# Reshaping a nanobody against cysteine dioxygenase

A loop tryptophan, with its broad aromatic face, stands out at this site on cysteine dioxygenase from Gammaproteobacteria. The binder is a 112-residue nanobody. All structures and outcomes here are computed, not measured.

Target sequence: MSGVSKLLYRFTAGRPCRLIHRHKNERYLERYWLGRVFGVTAYLHRFVARDADDWVHDHPWGWSVAIVLTGRYQEERLKWFDPAVGWTSVFRVLRAGRINIIRGQDFHRITDCQPETWTLFIHGPRRKGWGFLEKSEAVVCYYQPYDTAVSHQWHTRVPTGRNADRAPLPRAA

Starting nanobody: EVQLVESGGGLVQAGGSLRLSCVASGITGGLFYMAWYRQPPGNERDWVATIYLRRTYYADSVKGRFTVSRDNAKNTLYLQMNSLEPEDTATYYCWDDDEYIWGQGTLVTVSS

Predicted structure:
């Protein structure tokens, strides 16, 4: 475990912490609220399990940036897709110090990550709807909208990191 | 503001069935990521079932007996509980993952 990870864990003890679980309520991701200024929002993300997102998805923001602070993850990003034909993807690994720029029209998902990976995630204002891209037997791919119009602020309702059931620091390897 | 209100709890004999409802107010787009949890007397709150988009997931202890579903026209999440057993006795809670809120709970008591 890196010294950067220890510092981030201690810093986030006082920050609003949303726990994001996988199926069957398994630990996956911790999202820590940093703030919002003029429509620009920042989080810290801590990946706590070696796992993947289920589906590729786009984003409601015109732009977003993920900066890997420690650890690494693998991303699948679509180069193109067509409902009648399919899609092609590029896979790449982003390591500490790398910057991942994600535009609202980009479809991507995390396909693997090193546990105890921390990223700084920054995004702009909401500009569009968003959703997930799934394959189906009737078509090669299917866009499932995630059309919540609710703009509630989850960060006002979550505990801080120290009070949340967040994953403990791993022991040194 | 989203608020969740559970109902449908009560006393039922073992082998019986109950249907729980969770009505969400303040929703304008639909119920996409919702779950049921339960807290047995004197115990921690346990996960029961999740509905996420078009998919459902269940704890092993309830699989095959419980069914989660929703009616977006009524902004209502359901939990159909069949073949109830005394160990299913708990307060059942509705959870909205998008808003990060709980309902107040509804008590289910299964008598032998």
């Amino acid at each position: 475990m890196s010294g950067v990870s220890k510092l981030l864990y201690r810093f986030t003890a006082g920050r609003p912490c949303r726990l994001i679980h996988r199926h069957k309520n398994e630990r996956y991701l911790e999202r820590y609220w940093l703030g919002r200024v003029f429509g620009v929002t920042a989080y810290l993300h801590r990946f706590v399990a070696r796992d993947a997102d289920d589906w590729v998805h786009d984003h409601p923001w015109g732009w977003s940036v993920a900066i890997v602070l420690t650890g690494r993850y693998q991303e699948e990003r679509l180069k193109w897709f067509d409902p009648a034909v399919g899609w092609t993807s590029v896979f790449r690994v982003l390591r500490a110090g790398r910057i991942n720029i994600i535009r609202g029209q980009d479809f991507h998902r995390i396909t693997d990550c090193q546990p105890e990976t921390w990223t700084l995630f920054i995004h702009g204002p909401r500009r569009k709807g968003w959703g997930f891209l799934e394959k189906s037997e009737a078509v090669v791919c299917y866009y499932q909208p995630y059309d919540t119009a609710v703009s509630h602020q989850w960060h006002t309702r979550v505990p801080t990191g120290r009070n949340a059931d967040r994953a403990p620091l791993p022991r040194a390897a | 503001e989203v608020q969740l209100v559970e109902s449908g709890g009560g006393l039922v004999q073992a082998g019986g069935s109950l249907r729980l409802s969770c009505v969400a107010s303040g929703i304008t787009g639909g119920l996409f990521y919702m779950a049921w949890y339960r807290q047995p007397p004197g115990n921690e709150r346990d996960w029961v079932a999740t509905i996420y988009l078009r998919r459902t997931y269940y704890a092993d202890s309830v699989k095959g007996r419980f069914t989660v579903s929703r009616d977006n026209a009524k902004n209502t999440l359901y939990l159909q509980m069949n073949s109830l057993e005394p160990e299913d006795t708990a307060t059942y809670y509705c959870w909205d993952d998008d808003e990060y809120i709980w309902g107040q709970g509804t008590l289910v008591t299964v008598s032998s």

Numbering runs sequentially along each chain, rather than by an antibody scheme. Each step modifies the running best, and only improvements carry forward.

## Step 1: D98G

Problem: Does D98G damage the interface?

Solution: No, predicted binding holds. In CDR3, Asp98 packs against and hydrogen-bonds to target Tyr146. Glycine instead bonds through its backbone to target Tyr146 and Thr148, apparently an even trade. The starting design stays.

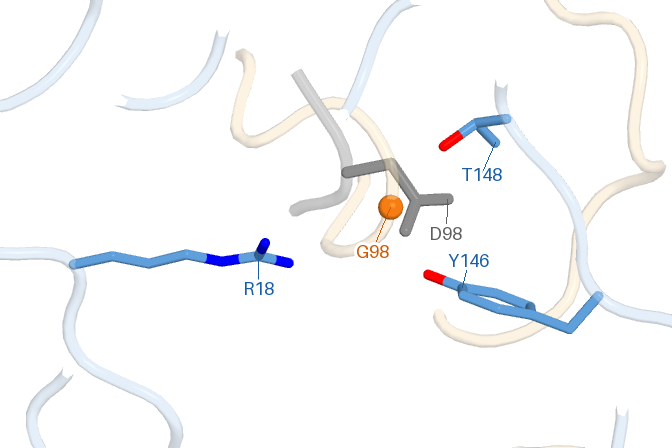
D98G, with the old residue gray, the new orange, and target Arg18, Tyr146 and Thr148 blue. In every panel, a dashed line is a polar contact in that particular model; some don't hold up in repeat predictions, and the text doesn't count them.

## Step 2: Y52I, D97Y, Y100E

Problem: Are these substitutions bad news for binding?

Solution: Yes, predicted binding is far worse. They replace residues touching target Trp55, Tyr146, Arg18 and Val158, including Asp97 with its salt bridge to Arg18. No reliable pose emerges, so the cause stays unclear.

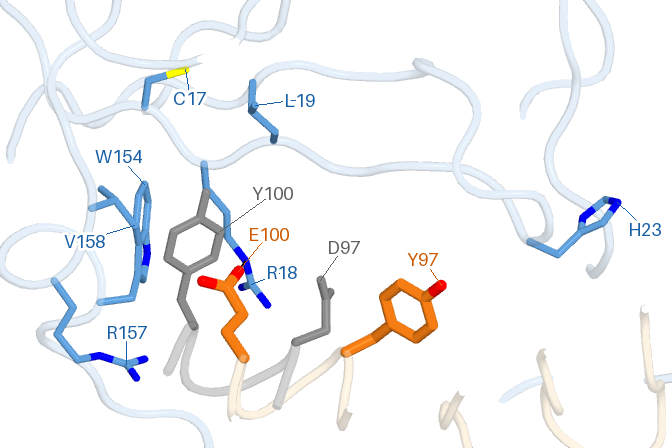
Y100E and D97Y with target Arg18, Trp154 and Val158.

## Step 3: L53W, R54A, D98E

Problem: Is this variant stronger or weaker than the running best?

Solution: Neither; it is predicted to bind about equally and is set aside. In a shifted pose, Trp53 spreads across target aromatics including Trp130, Phe132 and Tyr142. That may offset Ala54 losing the salt bridge to target Glu134 and Glu98 leaving target Tyr146.

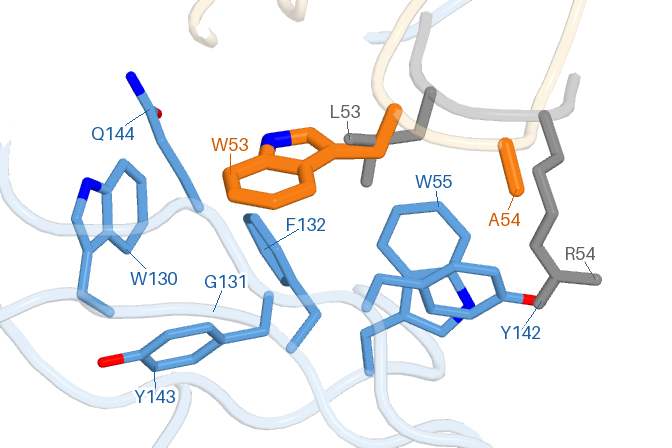
L53W and R54A with target Trp130, Phe132 and Tyr142.

## Step 4: F32L, D98G, Y100I

Problem: What's the verdict on this trio?

Solution: Favourable: predicted binding improves, making this the running best. Ile100 keeps tyrosine's contacts with target Arg18 and Val158 and adds Trp154, a plausible partner for a branched hydrocarbon. Leu32 retains target Tyr146 but not Thr148, while Gly98 trades Tyr146 for a backbone hydrogen bond with target Ser151. Binder Arg55 gains a salt bridge to target Asp54. No substitution can take sole credit.

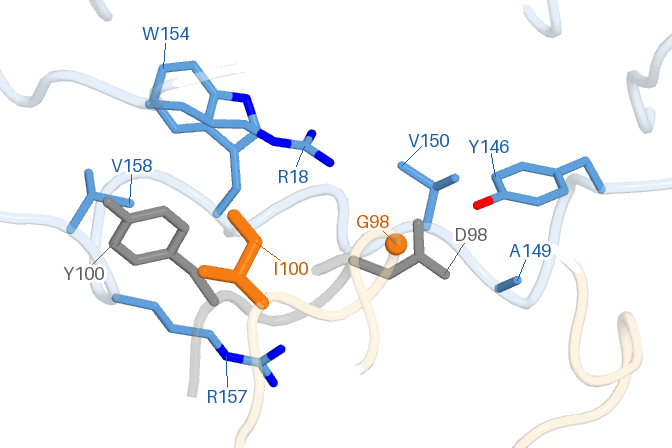
Y100I and D98G with target Arg18, Tyr146, Trp154 and Val158.

## Step 5: L32V, L53G, I100D

Problem: Is this variant worth synthesizing for tighter binding?

Solution: No, it is predicted to bind far worse. Asp100 forms a salt bridge with target Arg18 but abandons Trp154 and Val158. Gly53 gives up leucine's packing against target Trp55 and Phe132. Although Val32 adds target Gln144, the lost hydrophobic contact probably dominates.

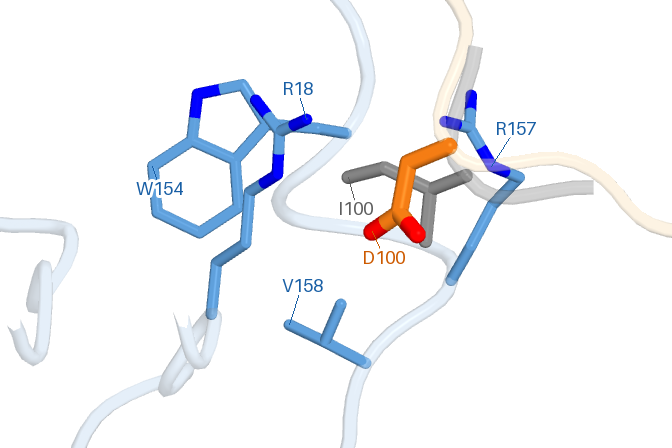
I100D with target Arg18, Trp154 and Val158.

## Step 6: Y33K

Problem: Does Y33K harm the interface?

Solution: No, predicted binding benefits, and Lys33 joins the running best. Like tyrosine, this CDR1 lysine hydrogen-bonds to the backbone of target His21. Neighbouring Leu32 gains target Phe132, while some packing against target His23 and Lys24 disappears. These contacts don't clearly explain the gain.

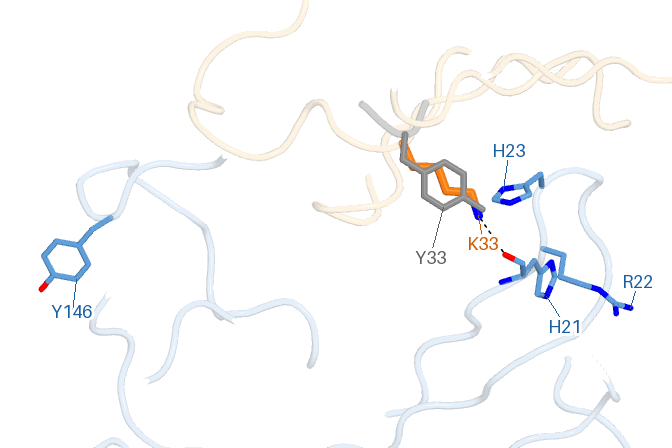
Y33K with target His21, His23 and Tyr146.

## Step 7: G29A, Y52I, D97E

Problem: Is this combination bad news?

Solution: Yes, modelled binding weakens. Glu97 keeps the backbone hydrogen bond to target Arg18 but loses aspartate's salt bridge, perhaps because its longer side chain fits less well. Ile52 touches target His23 and Trp55 as tyrosine does, and Ala29 finds no lasting partner.

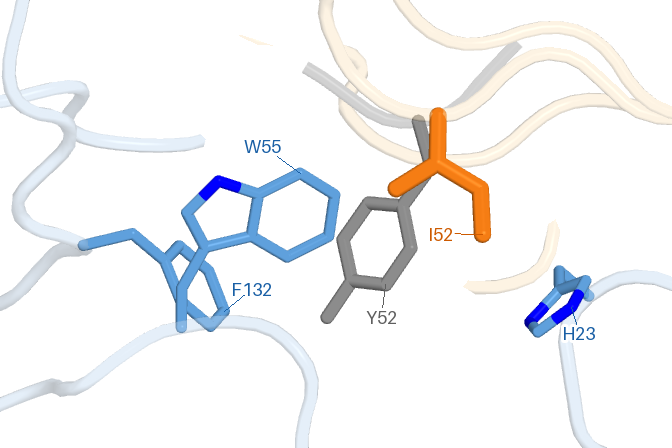
Y52I with target His23, Trp55 and Phe132.

## Step 8: G29A, T50N, Y52I

Problem: Do these substitutions make a stronger binder or a weaker one?

Solution: A stronger one, by prediction, and all three carry forward. Ala29 rests against target Tyr146, where glycine only skims nearby residues, and binder Thr28 bonds to target Asp147's backbone. Asn50 preserves the hydrogen bond to target His23's backbone, and Ile52 keeps His23 and Trp55. Binder Lys33 moves from target His21 to Phe132 and Tyr146.

Step 7 shares G29A and Y52I, so the difference lies in adding Asn50, keeping Asp97, or both. The salt bridge to target Arg18 disappears here too, suggesting it is dispensable.

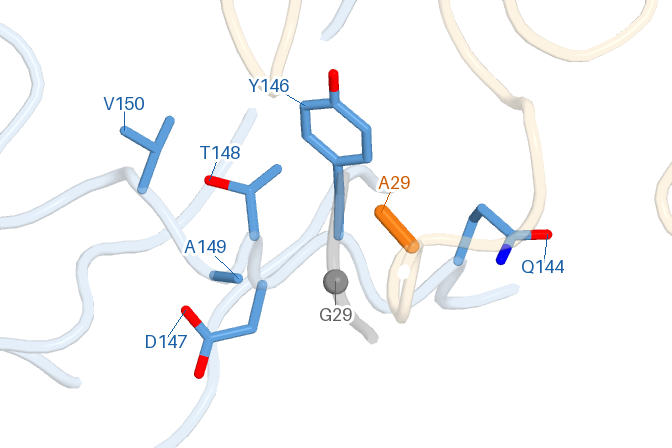
G29A with target Tyr146, Asp147 and Thr148.

## Step 9: I52Y, L53Y, G98T

Problem: What's the verdict on these substitutions?

Solution: Unfavourable, with far weaker predicted binding. The pose shifts, and Tyr52 loses target His23 and Trp55. Tyr53 keeps target Phe132 but exchanges Trp55 and Glu134 for Tyr142. Thr98 loses the backbone bonds to target Tyr146 and Thr148, which may depend on glycine's flexibility.

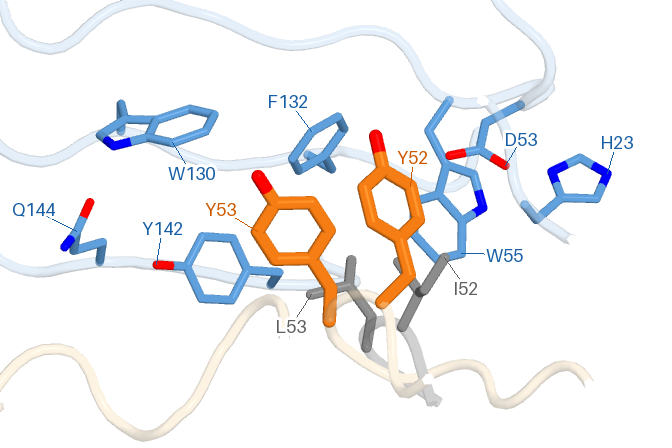
L53Y and I52Y with target His23, Trp55, Phe132 and Tyr142.

## Step 10: N50T, R55G, I100Q

Problem: Is this variant worth making for higher affinity?

Solution: No, expected binding is worse. Gly55 cannot replace arginine's salt bridge to target Asp54 or its packing against Trp55. Polar Gln100 loses target Val150 and Arg157 as the pose shifts. Thr50 still bonds to target His23, so the other substitutions look more suspect.

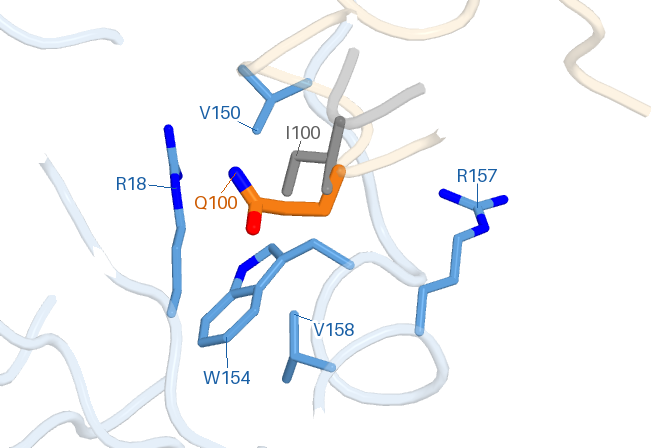
I100Q with target Val150, Trp154 and Arg157.

## Step 11: E99Y

Problem: Does E99Y damage the interface?

Solution: Yes, predicted binding suffers. Glu99 hydrogen-bonds to the backbone of target Ala149 and Val150. Tyrosine lies against the same loop without those bonds, suggesting that a carboxylate suits it better. The salt bridge from binder Arg54 to target Glu134 also goes.

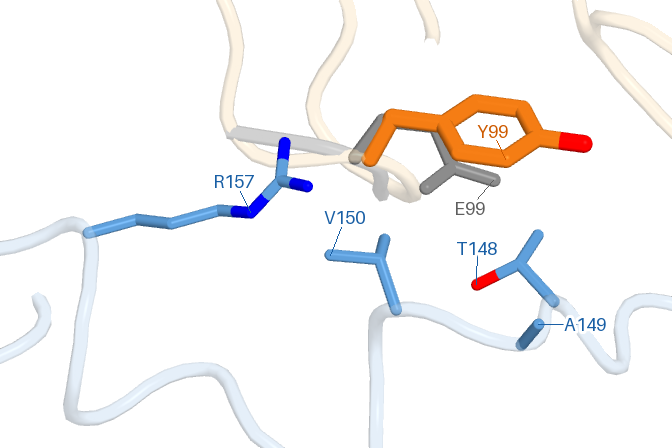
E99Y with target Thr148, Ala149, Val150 and Arg157.

## Step 12: N50T, I52Y, L53P

Problem: Does this set spell bad news for binding?

Solution: Yes, computed binding declines. In a shifted pose, Pro53 touches target Gln144 instead of Trp55, Phe132 and Glu134, plausibly because its rigid ring lacks leucine's reach. Thr50 loses its hydrogen bond to target His23, though Tyr52 gains one while leaving target Trp55.

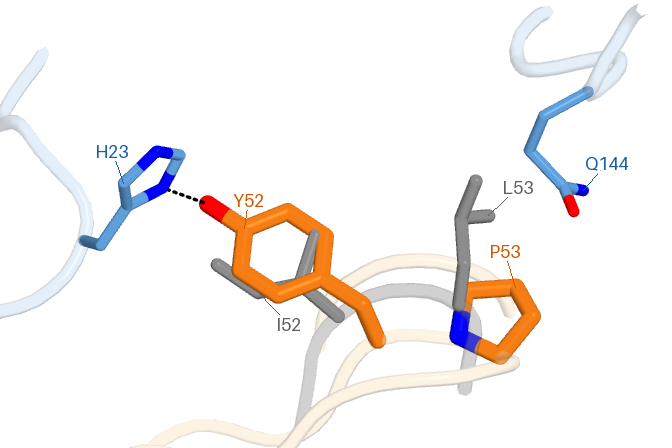
L53P and I52Y with target His23 and Gln144, the old binder laid onto the new pose.

## Step 13: N50L, L53Y, Y57T

Problem: Which describes this variant, stronger or weaker?

Solution: Far weaker, by prediction. Leu50 has no polar side chain to bond with target His23's backbone, and the shorter Thr57 loses target Lys24. Tyr53 keeps leucine's partners and adds a hydrogen bond to target Gln144, apparently too little to compensate.

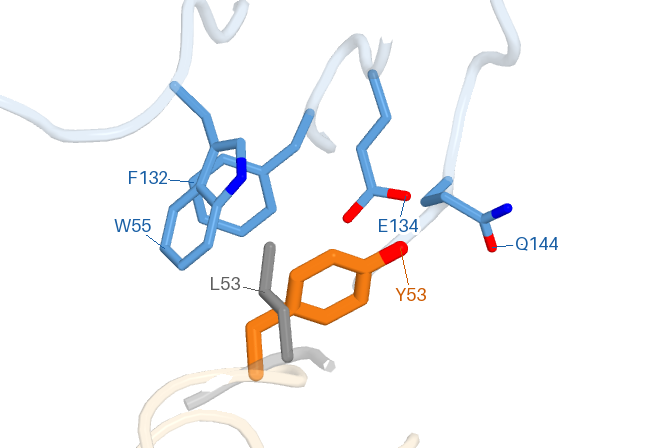
L53Y with target Trp55, Phe132, Glu134 and Gln144.

## Step 14: G98L

Problem: What's the verdict on G98L?

Solution: Unfavourable: modelled binding weakens. Leucine reaches target Trp130 but forfeits glycine's backbone bonds to Tyr146 and Thr148. Binder Ala29 and Leu32 also lose Tyr146, suggesting that bulk here disrupts the fit along this target loop.

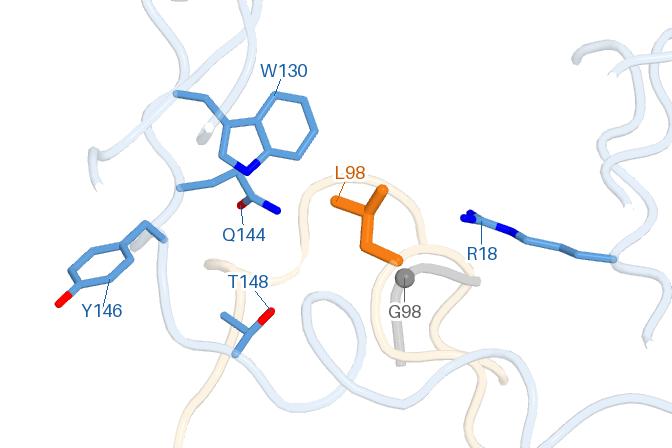
G98L with target Trp130, Tyr146 and Thr148.

## Step 15: Y57K

Problem: Is Y57K worth synthesizing for tighter binding?

Solution: No, it is predicted to bind far worse. Tyr57 lies against target His23 and Lys24, which lysine only grazes. Losing the ring and placing a positive charge near Lys24 may both hurt. Binder Asn50 also loses its bond to His23, although binder Asp60 gains a salt bridge to Lys24.

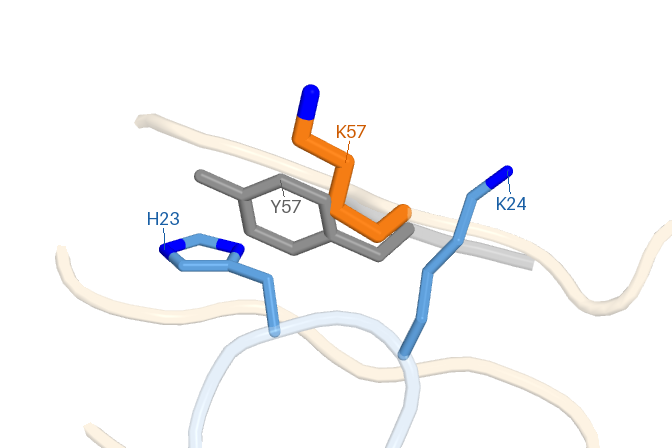
Y57K with target His23 and Lys24.

## Step 16: N50E, R55I, Y57T

Problem: Do these substitutions harm the interface?

Solution: Yes, predicted binding suffers greatly. The replaced CDR2 residues hold target His23, Lys24, Asp54 and Trp55. Changing them together probably removes too much support, but there is no dependable pose to inspect.

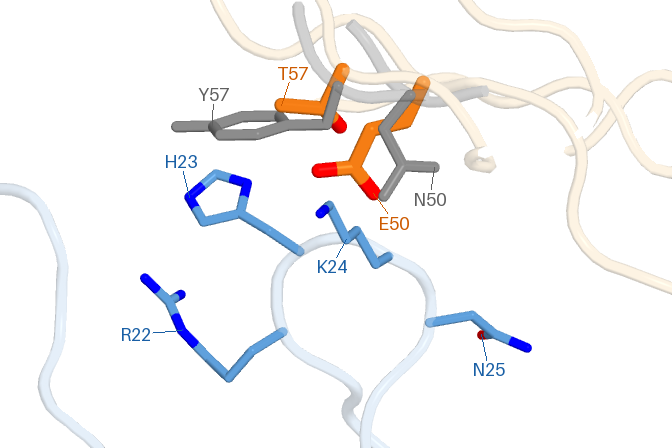
N50E and Y57T with target Arg22, His23, Lys24 and Asn25.

## What this target wants

The best design comes from step 8 and carries G29A, F32L, Y33K, T50N, Y52I, D98G and Y100I. Its interface is confidently modelled, and its predicted binding is far better than the starting design's.

Final nanobody: EVQLVESGGGLVQAGGSLRLSCVASGITAGLLKMAWYRQPPGNERDWVANIILRRTYYADSVKGRFTVSRDNAKNTLYLQMNSLEPEDTATYYCWDDGEIIWGQGTLVTVSS

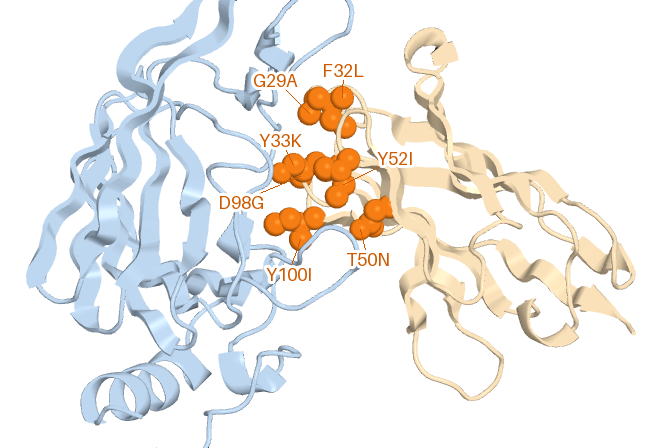
The final complex, with the target pale blue, the binder pale orange and substituted side chains as orange spheres.

In CDR2, the predictions favour an aromatic ring at 57 against target His23 and Lys24, and a small hydrogen-bonding side chain at 50. Aliphatic residues at 52 and 53 together cover target Trp55 and Phe132. Binder Arg55 pairs with target Asp54, while binder Arg54's bridge to Glu134 appears more negotiable.

In CDR3, they favour aspartate at 97 beside target Arg18, glycine at 98 against target Tyr146, glutamate at 99 for bonds to the target backbone, and isoleucine at 100 against target Trp154 and Val158. In CDR1, Lys33 helps even as a single substitution, and ends up beside Ala29 and Leu32 on target Tyr146.

The clearest things to avoid, each predicted to weaken binding alone, are lysine at 57, leucine at 98 and tyrosine at 99. Glycine or proline at 53, loss of arginine at 55, and acidic or amide side chains at 100 also look unfavourable, though that evidence comes only from combinations.